The surface that this binder covers is largely greasy: leucine, phenylalanine, methionine, proline and tryptophan side chains lie close together, with positively charged arginine and lysine along one part of the patch. It belongs to a MaoC-like domain-containing protein from Alphaproteobacteria, and the binder is a nanobody, a single antibody domain that reaches its target mainly through three loops, CDR1 to CDR3.

Target sequence: MTPSTKLYFEDIEAGMTFTTGSITIDATEIRSFARKFDPQPYHLDREAADASLFGGLCASGWHVCALMMRMLSDCLDDAGFVMLGNDNVPWLQWRMPVFENDVLRATVSVADCVADHQDGDTAQDDQAGDVVCDVTVLNQADKKVMILNTVLRVARRTAGASTGGQTS
Starting nanobody: QVKLEESGGGLVQAGRSLRLSCAASEHLSSNYIMGWFRQAPGKERESVAVIFGAEGVTSYADSVKGRFTISRDNAKKTLYLQMNSLKPEDTAVYYCAAVRLAFPGDISWGQGTQVTVSS

The two are predicted to dock like this:
């Protein structure tokens, strides 16, 4: 029986992959988010959406980002990443609409691990490394709906004695 | 701002075929949605066919399913609409359109090309 294992920076290497759980999005959630944050006709009204270039009621791209973040966060927690932060999202691209009743999941691929964070010569820079991840959000037909690169700040094991009592 | 120019319209007998082309002034990235709309006299503009560039997914109006096919050739910067088994009801000005998938902003429209289907 494998115990719950924490993944420190030193335990992570390029080529590692993770798959998130799935989330189904419905029309009520699509309209609720859009009413607050992105009130475009094609995110709110089915008739307008059918007449648009999208061709159907679809989620705001920013709603897809929020769903991705929830899937990513749960996945990293389950995998045991000792996260100190998420410093940067260098790029993000929406690839196709997310329609009501779509089922989303994501794959996470470690693209690079950068040991020396050179923003400064402080002890804080020695407590973490950067894990560069490529994230692909897929629908139920295995089509890419969104892709992004994100930089995770993950604790070092060598700082693990001090990190073991640390809470954020 | 991308410029779009339609061609291939004309007068055609019912039951025949026609292929529309839409030339783009610049290479459109895979994050564009492209499509064909049409507007018959006295009617509102309606969606005919849409292609989602990056993944190649297509969608069609019910009235044209099985008869029309949308496609694109990225190397030629061209969107196509193959229109088979044409009916008089297909008579309209056909417009090419493109928009970015996220932060759509302004839709880029072509000038339109007339298709007239005679019985």
């Amino acid at each position: 029986m494998t115990p719950s294992t924490k993944l420190y920076f030193e335990d992570i290497e390029a080529g590692m992959t993770f798959t998130t759980g799935s989330i189904t999005i419905d029309a009520t959630e699509i309209r609720s988010f859009a009413r607050k944050f992105d009130p475009q006709p094609y995110h709110l009204d089915r008739e307008a959406a059918d007449a648009s270039l999208f061709g159907g009621l679809c989620a705001s791209g920013w709603h897809v980002c929020a769903l991705m973040m929830r899937m990513l966060s749960d996945c990293l927690d389950d995998a045991g990443f000792v996260m100190l932060g998420n410093d940067n999202v260098p790029w993000l691209q929406w690839r196709m609409p997310v329609f009501e009743n779509d089922v989303l999941r994501a794959t996470v691929s470690v693209a690079d691990c950068v040991a020396d964070h050179q923003d400064g010569d402080t002890a804080q820079d020695d407590q973490a490394g950067d894990v560069v991840c490529d994230v692909t959000v897929l629908n139920q037909a295995d089509k890419k709906v969104m892709i992004l690169n994100t930089v995770l700040r993950v604790a070092r094991r060598t700082a693990g004695a001090s990190t073991g009592g640390q809470t954020s | 701002q991308v410029k779009l120019e339609e061609s291939g319209g004309g007068l055609v007998q019912a039951g025949r075929s026609l292929r529309l082309s839409c030339a783009a002034s610049e290479h459109l990235s895979s994050n564009y949605i492209m499509g064909w709309f049409r507007q018959a006299p006295g009617k509102e503009r309606e969606s005919v066919a849409v292609i989602f560039g990056a993944e190649g997914v297509t969608s069609y109006a019910d009235s044209v399913k099985g008869r029309f096919t949308i496609s694109r050739d990225n190397a030629k910067k061209t969107l196509y609409l193959q229109m088979n088994s044409l009916k008089p009801e297909d008579t309209a000005v056909y417009y090419c359109a493109a928009v970015r998938l996220a932060f759509p902003g302004d839709i880029s429209w072509g000038q339109g090309t007339q298709v007239t289907v005679s019985s």

Residues were numbered sequentially along each chain. All structures and all changes in binding were computed, not measured, so whether any of these designs really binds is unknown.

In the starting model, the binder's Leu101 (CDR3) lay across the target's Trp94, Arg95, Met96 and Pro97. The binder's Phe52 (CDR2) met Phe54, Pro97 and Phe99 of the target, while several smaller hydrophobic residues surrounded the target's Leu53. The binder's Glu55 (CDR2) sat against the target's Lys144. Each mutant below was built on the baseline, the best design so far.

Incorporating F103Y was predicted to reduce affinity. In the baseline, the binder's Phe103, in CDR3, rested on the target's Trp62 and Trp94. The model found no reliable placement for the mutant, so its new contacts are unknown. Tyrosine keeps the ring but adds a polar hydroxyl, which may have suited this aromatic spot less well. The baseline stayed as it was.

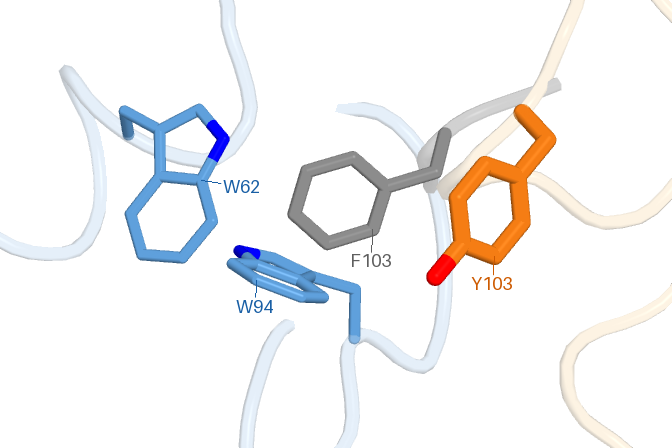
F103Y laid onto the earlier design's pose, with the old side chain in gray, the new one in orange and the target's Trp62 and Trp94 in blue. Only one of the repeated predictions is pictured each time, with dashes for its possible hydrogen bonds; the text goes by what most predictions agree on, which may be fewer bonds.

By the model's reckoning, the A54I and L101G double mutant was a weaker binder than the baseline. Ala54, in CDR2, had only grazed the target's Arg95, whereas Leu101 was a broad hydrophobic contact. Glycine has no side chain to replace it, a likely part of the loss, although the pair was not separated and the mutant's pose was unreliable. Neither mutation was kept.

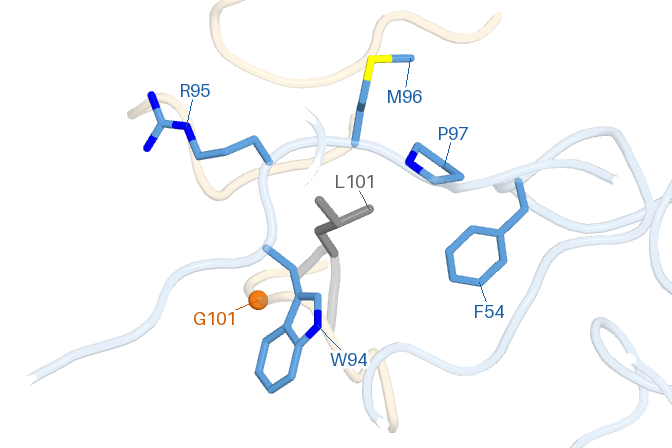
L101G laid onto the earlier design's pose, near the target's Phe54, Trp94, Arg95, Met96 and Pro97.

Scoring of V57T against the target placed it below the baseline in predicted binding. Val57, in CDR2, had touched the target's Met96 and Lys143. Threonine is similar in size but more polar, which plausibly suited the methionine less. No dependable pose was available to check this, and valine was retained.

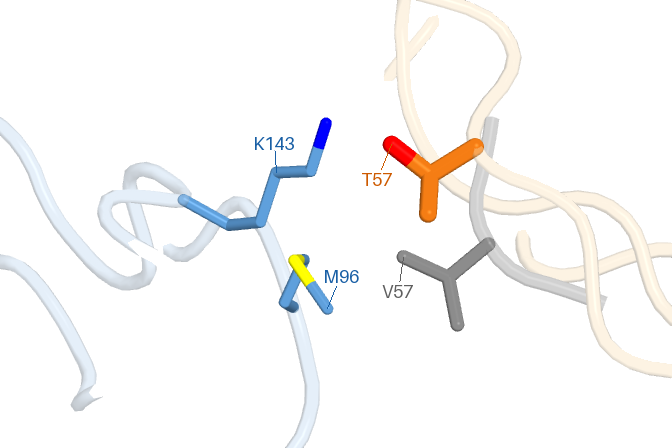
V57T beside the target's Met96 and Lys143.

Incorporating A102G was predicted to boost affinity. Ala102, in CDR3, had leaned on the target's Trp94. Glycine gave up that side-chain contact, but its backbone now hydrogen-bonded to the target's Trp62. Nearby, Val99 gained Phe54, while Pro104 exchanged Phe54 for Gln40. The new hydrogen bond may have outweighed the lost methyl contact. A102G joined the baseline.

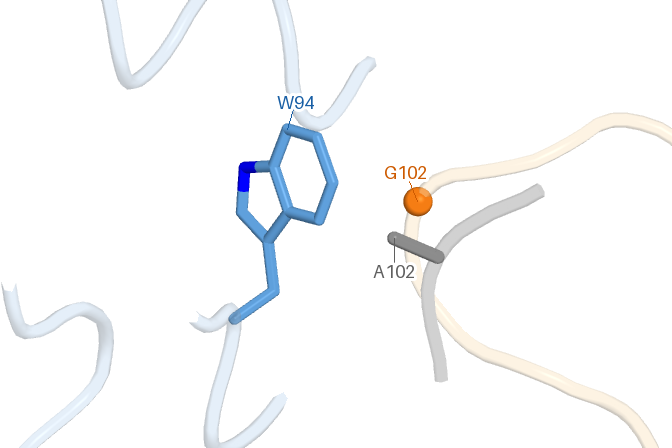
A102G beside the target's Trp94.

By the model's reckoning, the L101F and F103H double mutant was a weaker binder than the baseline. Leu101 had covered Phe54 and the Trp94 to Pro97 stretch of the target, and Phe103 had touched Trp94. The first mutation brought a bulkier, flat ring and the second a more polar one. Either could have fitted poorly, but the pose was unreliable and the two effects could not be divided. The baseline was unchanged.

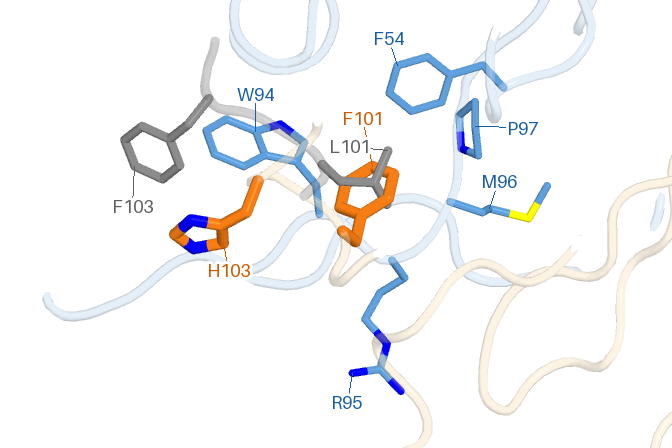
L101F and F103H, with the target's Phe54, Trp94, Arg95, Met96 and Pro97.

Scoring of A54L against the target placed it below the baseline in predicted binding. Leu54 made a fuller contact with the target's Arg95 than Ala54 had. Elsewhere, however, Ser30 lost its hydrogen bond to Arg95, Val99 lost Phe54, and Gly102 lost its backbone hydrogen bond to Trp62. The larger side chain probably cost more in its surroundings than it gained. Alanine stayed.

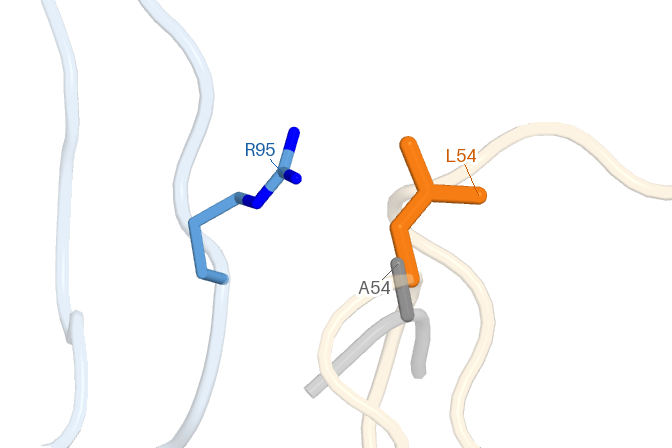
A54L beside the target's Arg95.

Incorporating E55R and G102R together was predicted to reduce affinity by a large margin. Glu55 had formed a salt bridge with the target's Arg95 and also touched Lys144; Gly102 had supplied the backbone hydrogen bond to Trp62. Arginine at 55 would put positive charge beside positive charge, a likely source of repulsion. The share due to G102R is unknown, as is the mutant's true pose. Both mutations were dropped.

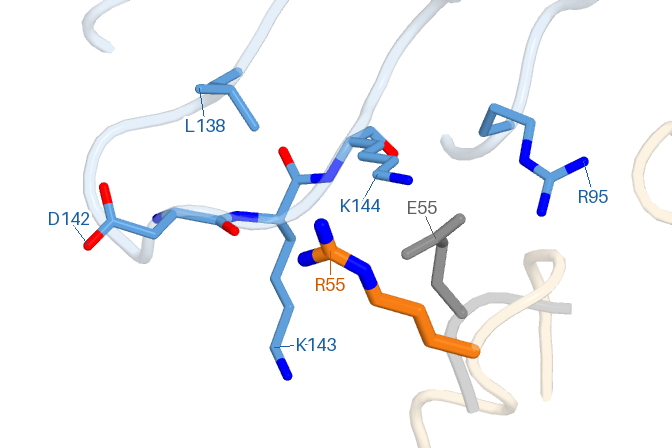
E55R laid onto the earlier design's pose, near the target's Arg95, Leu138, Asp142, Lys143 and Lys144.

By the model's reckoning, the F103P mutant was a stronger binder than the baseline. Phe103 had touched only Trp94 of the target; Pro103 met Gly61, Trp62 and Trp94. The backbone of Gly105 also gained a hydrogen bond to Tyr42, although that of Gly102 lost its bond to Trp62. A compact, nonpolar residue seems to have suited this spot better than the large ring. F103P was carried forward.

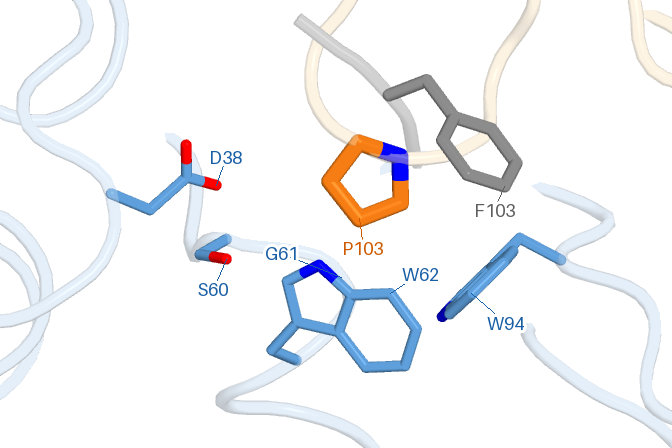
F103P near the target's Asp38, Ser60, Gly61, Trp62 and Trp94.

Scoring of S30D with G105P against the target placed the double mutant below the baseline in predicted binding. Asp30, in CDR1, only grazed Arg95, much as Ser30 had. Pro105, in CDR3, touched Tyr42 and Phe54 but lost the backbone hydrogen bond to Tyr42, as expected for a residue without a backbone N–H. Val50, Val99 and Leu101 also lost contacts. The baseline was kept, with the blame still undivided.

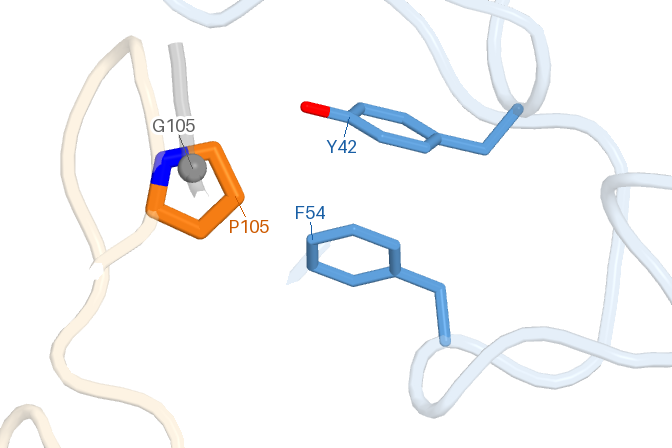
G105P beside the target's Tyr42 and Phe54.

Incorporating S30D alone was predicted not to alter affinity appreciably. Here Asp30 did form a salt bridge with the target's Arg95, and neighboring Asn31 gained contact with Gln93. Opposite charges attract, but the cost of stripping water from them may have cancelled the benefit. The baseline retained Ser30.

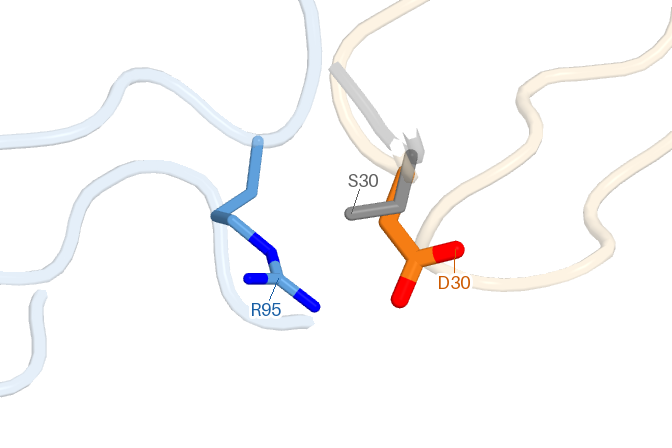
S30D beside the target's Arg95.

By the model's reckoning, the S30D and G53V double mutant was a stronger binder than the baseline. Neither Asp30 nor Val53, in CDR2, held a steady contact with the target. The gains lay beside them: Asn31 reached Gln93, Phe52 reached Met96, and the backbone of Ala54 hydrogen-bonded to Arg95. Since S30D alone had been level, G53V probably mattered, at least alongside Asp30; valine may have steadied the loop. Both mutations entered the baseline.

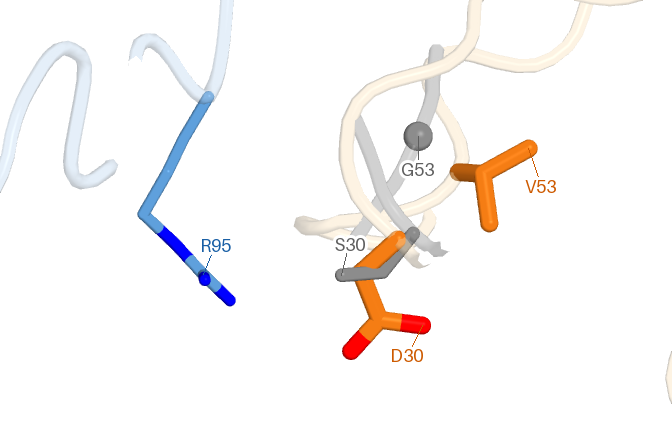
S30D and G53V, with the target's Arg95.

Scoring of G105P with I107V against the target placed the double mutant far below the baseline in predicted binding. Pro105 again touched Tyr42 and Phe54 without the backbone hydrogen bond, while Val107, in CDR3, lost Ile107's contact with Leu53. Asp30 gained a salt bridge with Arg95, yet Ala54 and Glu55 each lost a hydrogen bond. The lost contacts fit the decline, but not a verdict on either mutation alone. Neither was adopted.

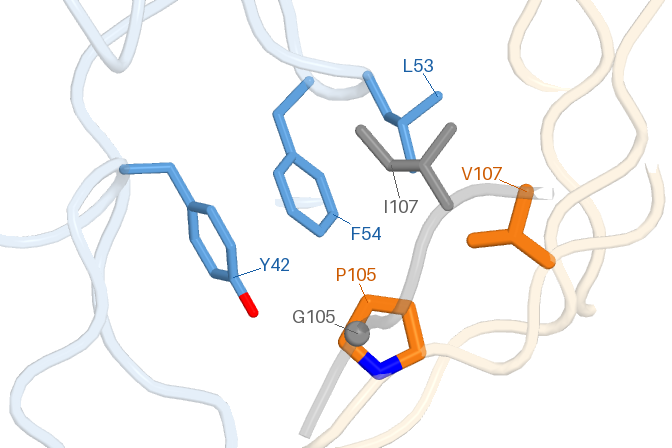
G105P and I107V near the target's Tyr42, Leu53 and Phe54.

Incorporating L101N and G105V was predicted to reduce affinity. Asn101 hydrogen-bonded to the backbone of the target's Arg95 but no longer touched Pro97. Val105 lost the backbone hydrogen bond to Tyr42. A polar side chain was probably a poor exchange for leucine on this greasy strip, though G105V may have contributed. The baseline stood.

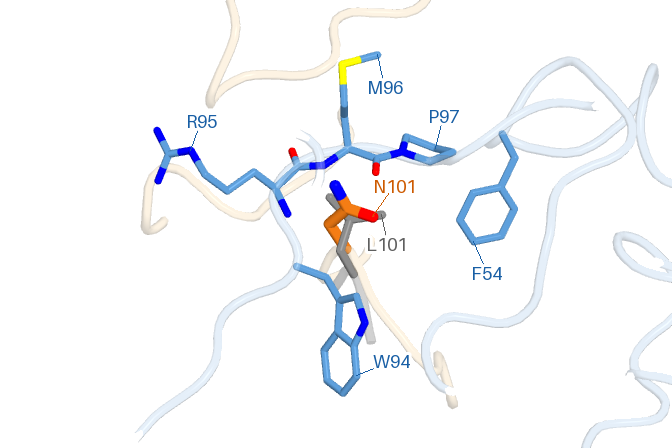
L101N near the target's Phe54, Trp94, Arg95, Met96 and Pro97.

By the model's reckoning, the V57Y mutant was a far weaker binder than the baseline. Tyr57 kept Met96 but lost Lys143, and nearby Glu55 lost both its contact with Lys143 and its hydrogen bond to the backbone of Lys144. The bulky ring probably disturbed the neighboring glutamate. Valine remained.

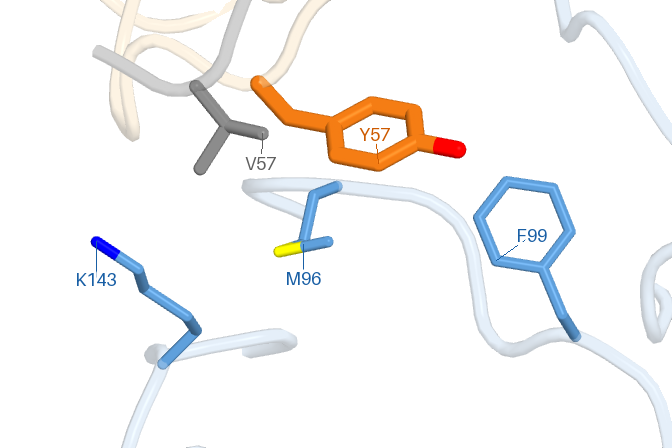
V57Y near the target's Met96, Phe99 and Lys143.

Scoring of F52A with G105A against the target placed the double mutant below the baseline in predicted binding. Phe52 had covered Met96, Pro97 and Phe99; Ala52 merely grazed Met96. Ala105 kept the backbone hydrogen bond to Tyr42 and added contact with Phe54. The lost ring therefore looks the likelier cause, though the pair was never split. Both mutations were set aside.

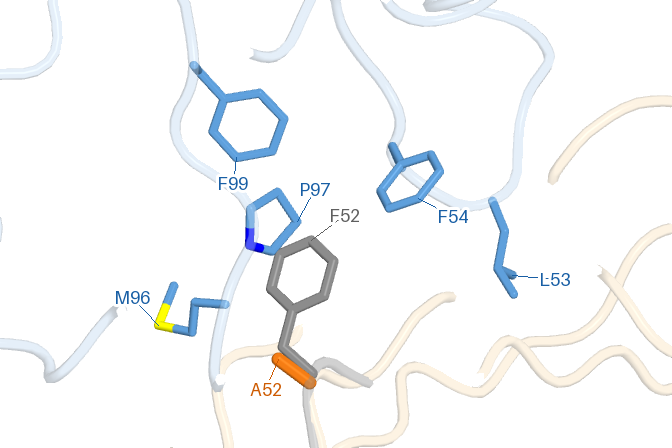
F52A near the target's Leu53, Phe54, Met96, Pro97 and Phe99.

Incorporating F52L and L101F was predicted to reduce affinity by a large margin. Leu52 lost Phe99, while Phe101 touched the same four target residues as Leu101 had. Glu55 lost its salt bridge with Arg95 and its contact with Lys144, despite a new salt bridge from Asp30. The altered bulk may have upset the charged contacts nearby. The baseline did not change.

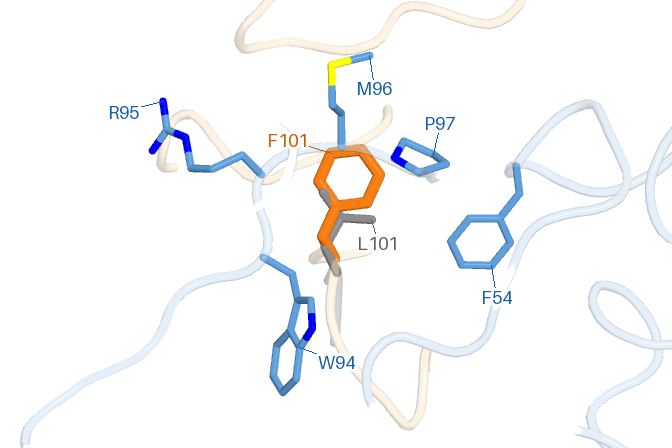
L101F near the target's Phe54, Trp94, Arg95, Met96 and Pro97.

By the model's reckoning, the V99L and I107V double mutant was a stronger binder than the baseline. Leu99, in CDR3, kept Phe54 but gave up Leu53; Val107 kept Leu53. Pro104 gained Gln40, while Ile33 and Pro103 lost contacts. This tally does not explain the gain; a better fit of the paired side chains is only a possibility. Both mutations were carried forward.

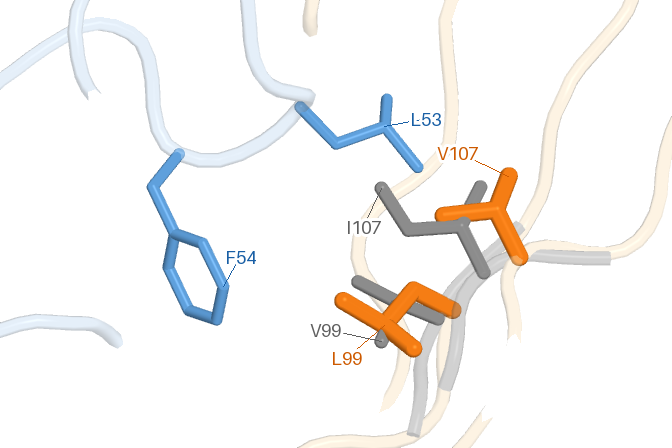
V99L and I107V beside the target's Leu53 and Phe54.

Scoring of V57M with P104Y against the target placed the double mutant below the baseline in predicted binding. Met57 kept Met96 but lost Lys143, and Tyr104 lost Pro104's contact with Gln40. The backbone hydrogen bond from Ala54 to Arg95 also disappeared, despite new contacts from Leu99 and Leu101. Greater bulk at both positions may have disturbed the fit. Neither mutation was retained.

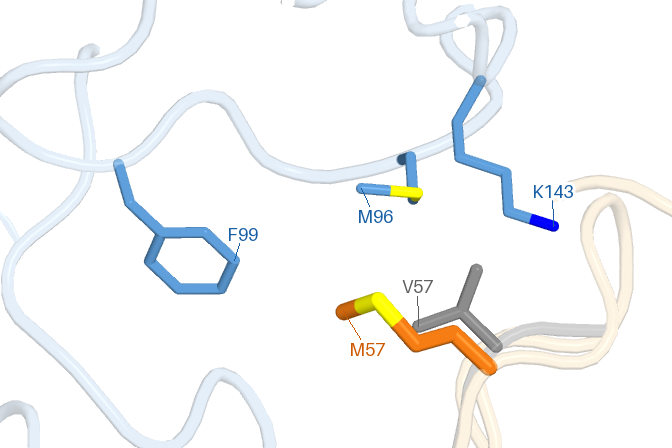
V57M near the target's Met96, Phe99 and Lys143.

The overall best was therefore the baseline carrying S30D, G53V, V99L, A102G, F103P and I107V, predicted to bind far better than the starting design.

Final nanobody: QVKLEESGGGLVQAGRSLRLSCAASEHLSDNYIMGWFRQAPGKERESVAVIFVAEGVTSYADSVKGRFTISRDNAKKTLYLQMNSLKPEDTAVYYCAALRLGPPGDVSWGQGTQVTVSS

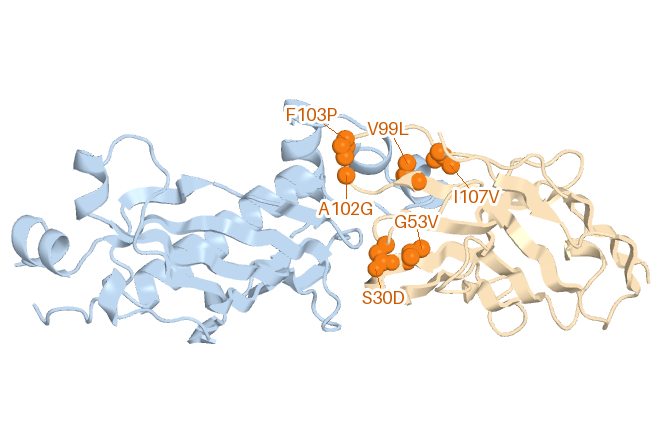
The whole final complex, with the target in pale blue, the binder in pale orange and the side chains that differ from the start as orange spheres.

What did this target want from a binder? The predictions favored a hydrophobic core. Leucine at 101 covered Trp94 to Pro97, and every replacement tried there fared worse, though always with a second mutation. Phenylalanine at 52 looked similarly valuable, with the same reservation. Position 57 favored compact, nonpolar valine: threonine and tyrosine each lost ground alone, and methionine did so in a pair. Around the target's Leu53 and Phe54, leucine at 99 with valine at 107 was favored as a pair.

Near Arg95 and the lysines, the predictions favored keeping glutamate at 55 and avoiding positive charge there. Aspartate at 30 brought no clear gain alone, but did well with valine at 53. Small alanine at 54 was preferred to leucine. In CDR3, glycine at 102 and proline at 103 were favored over the original alanine and phenylalanine. Glycine at 105 was the safer choice, since every mutant that changed it fell behind, though never with that change alone. The general caution was against adding bulk or polarity to the greasy patch merely to gain one contact: neighboring contacts were often lost in exchange.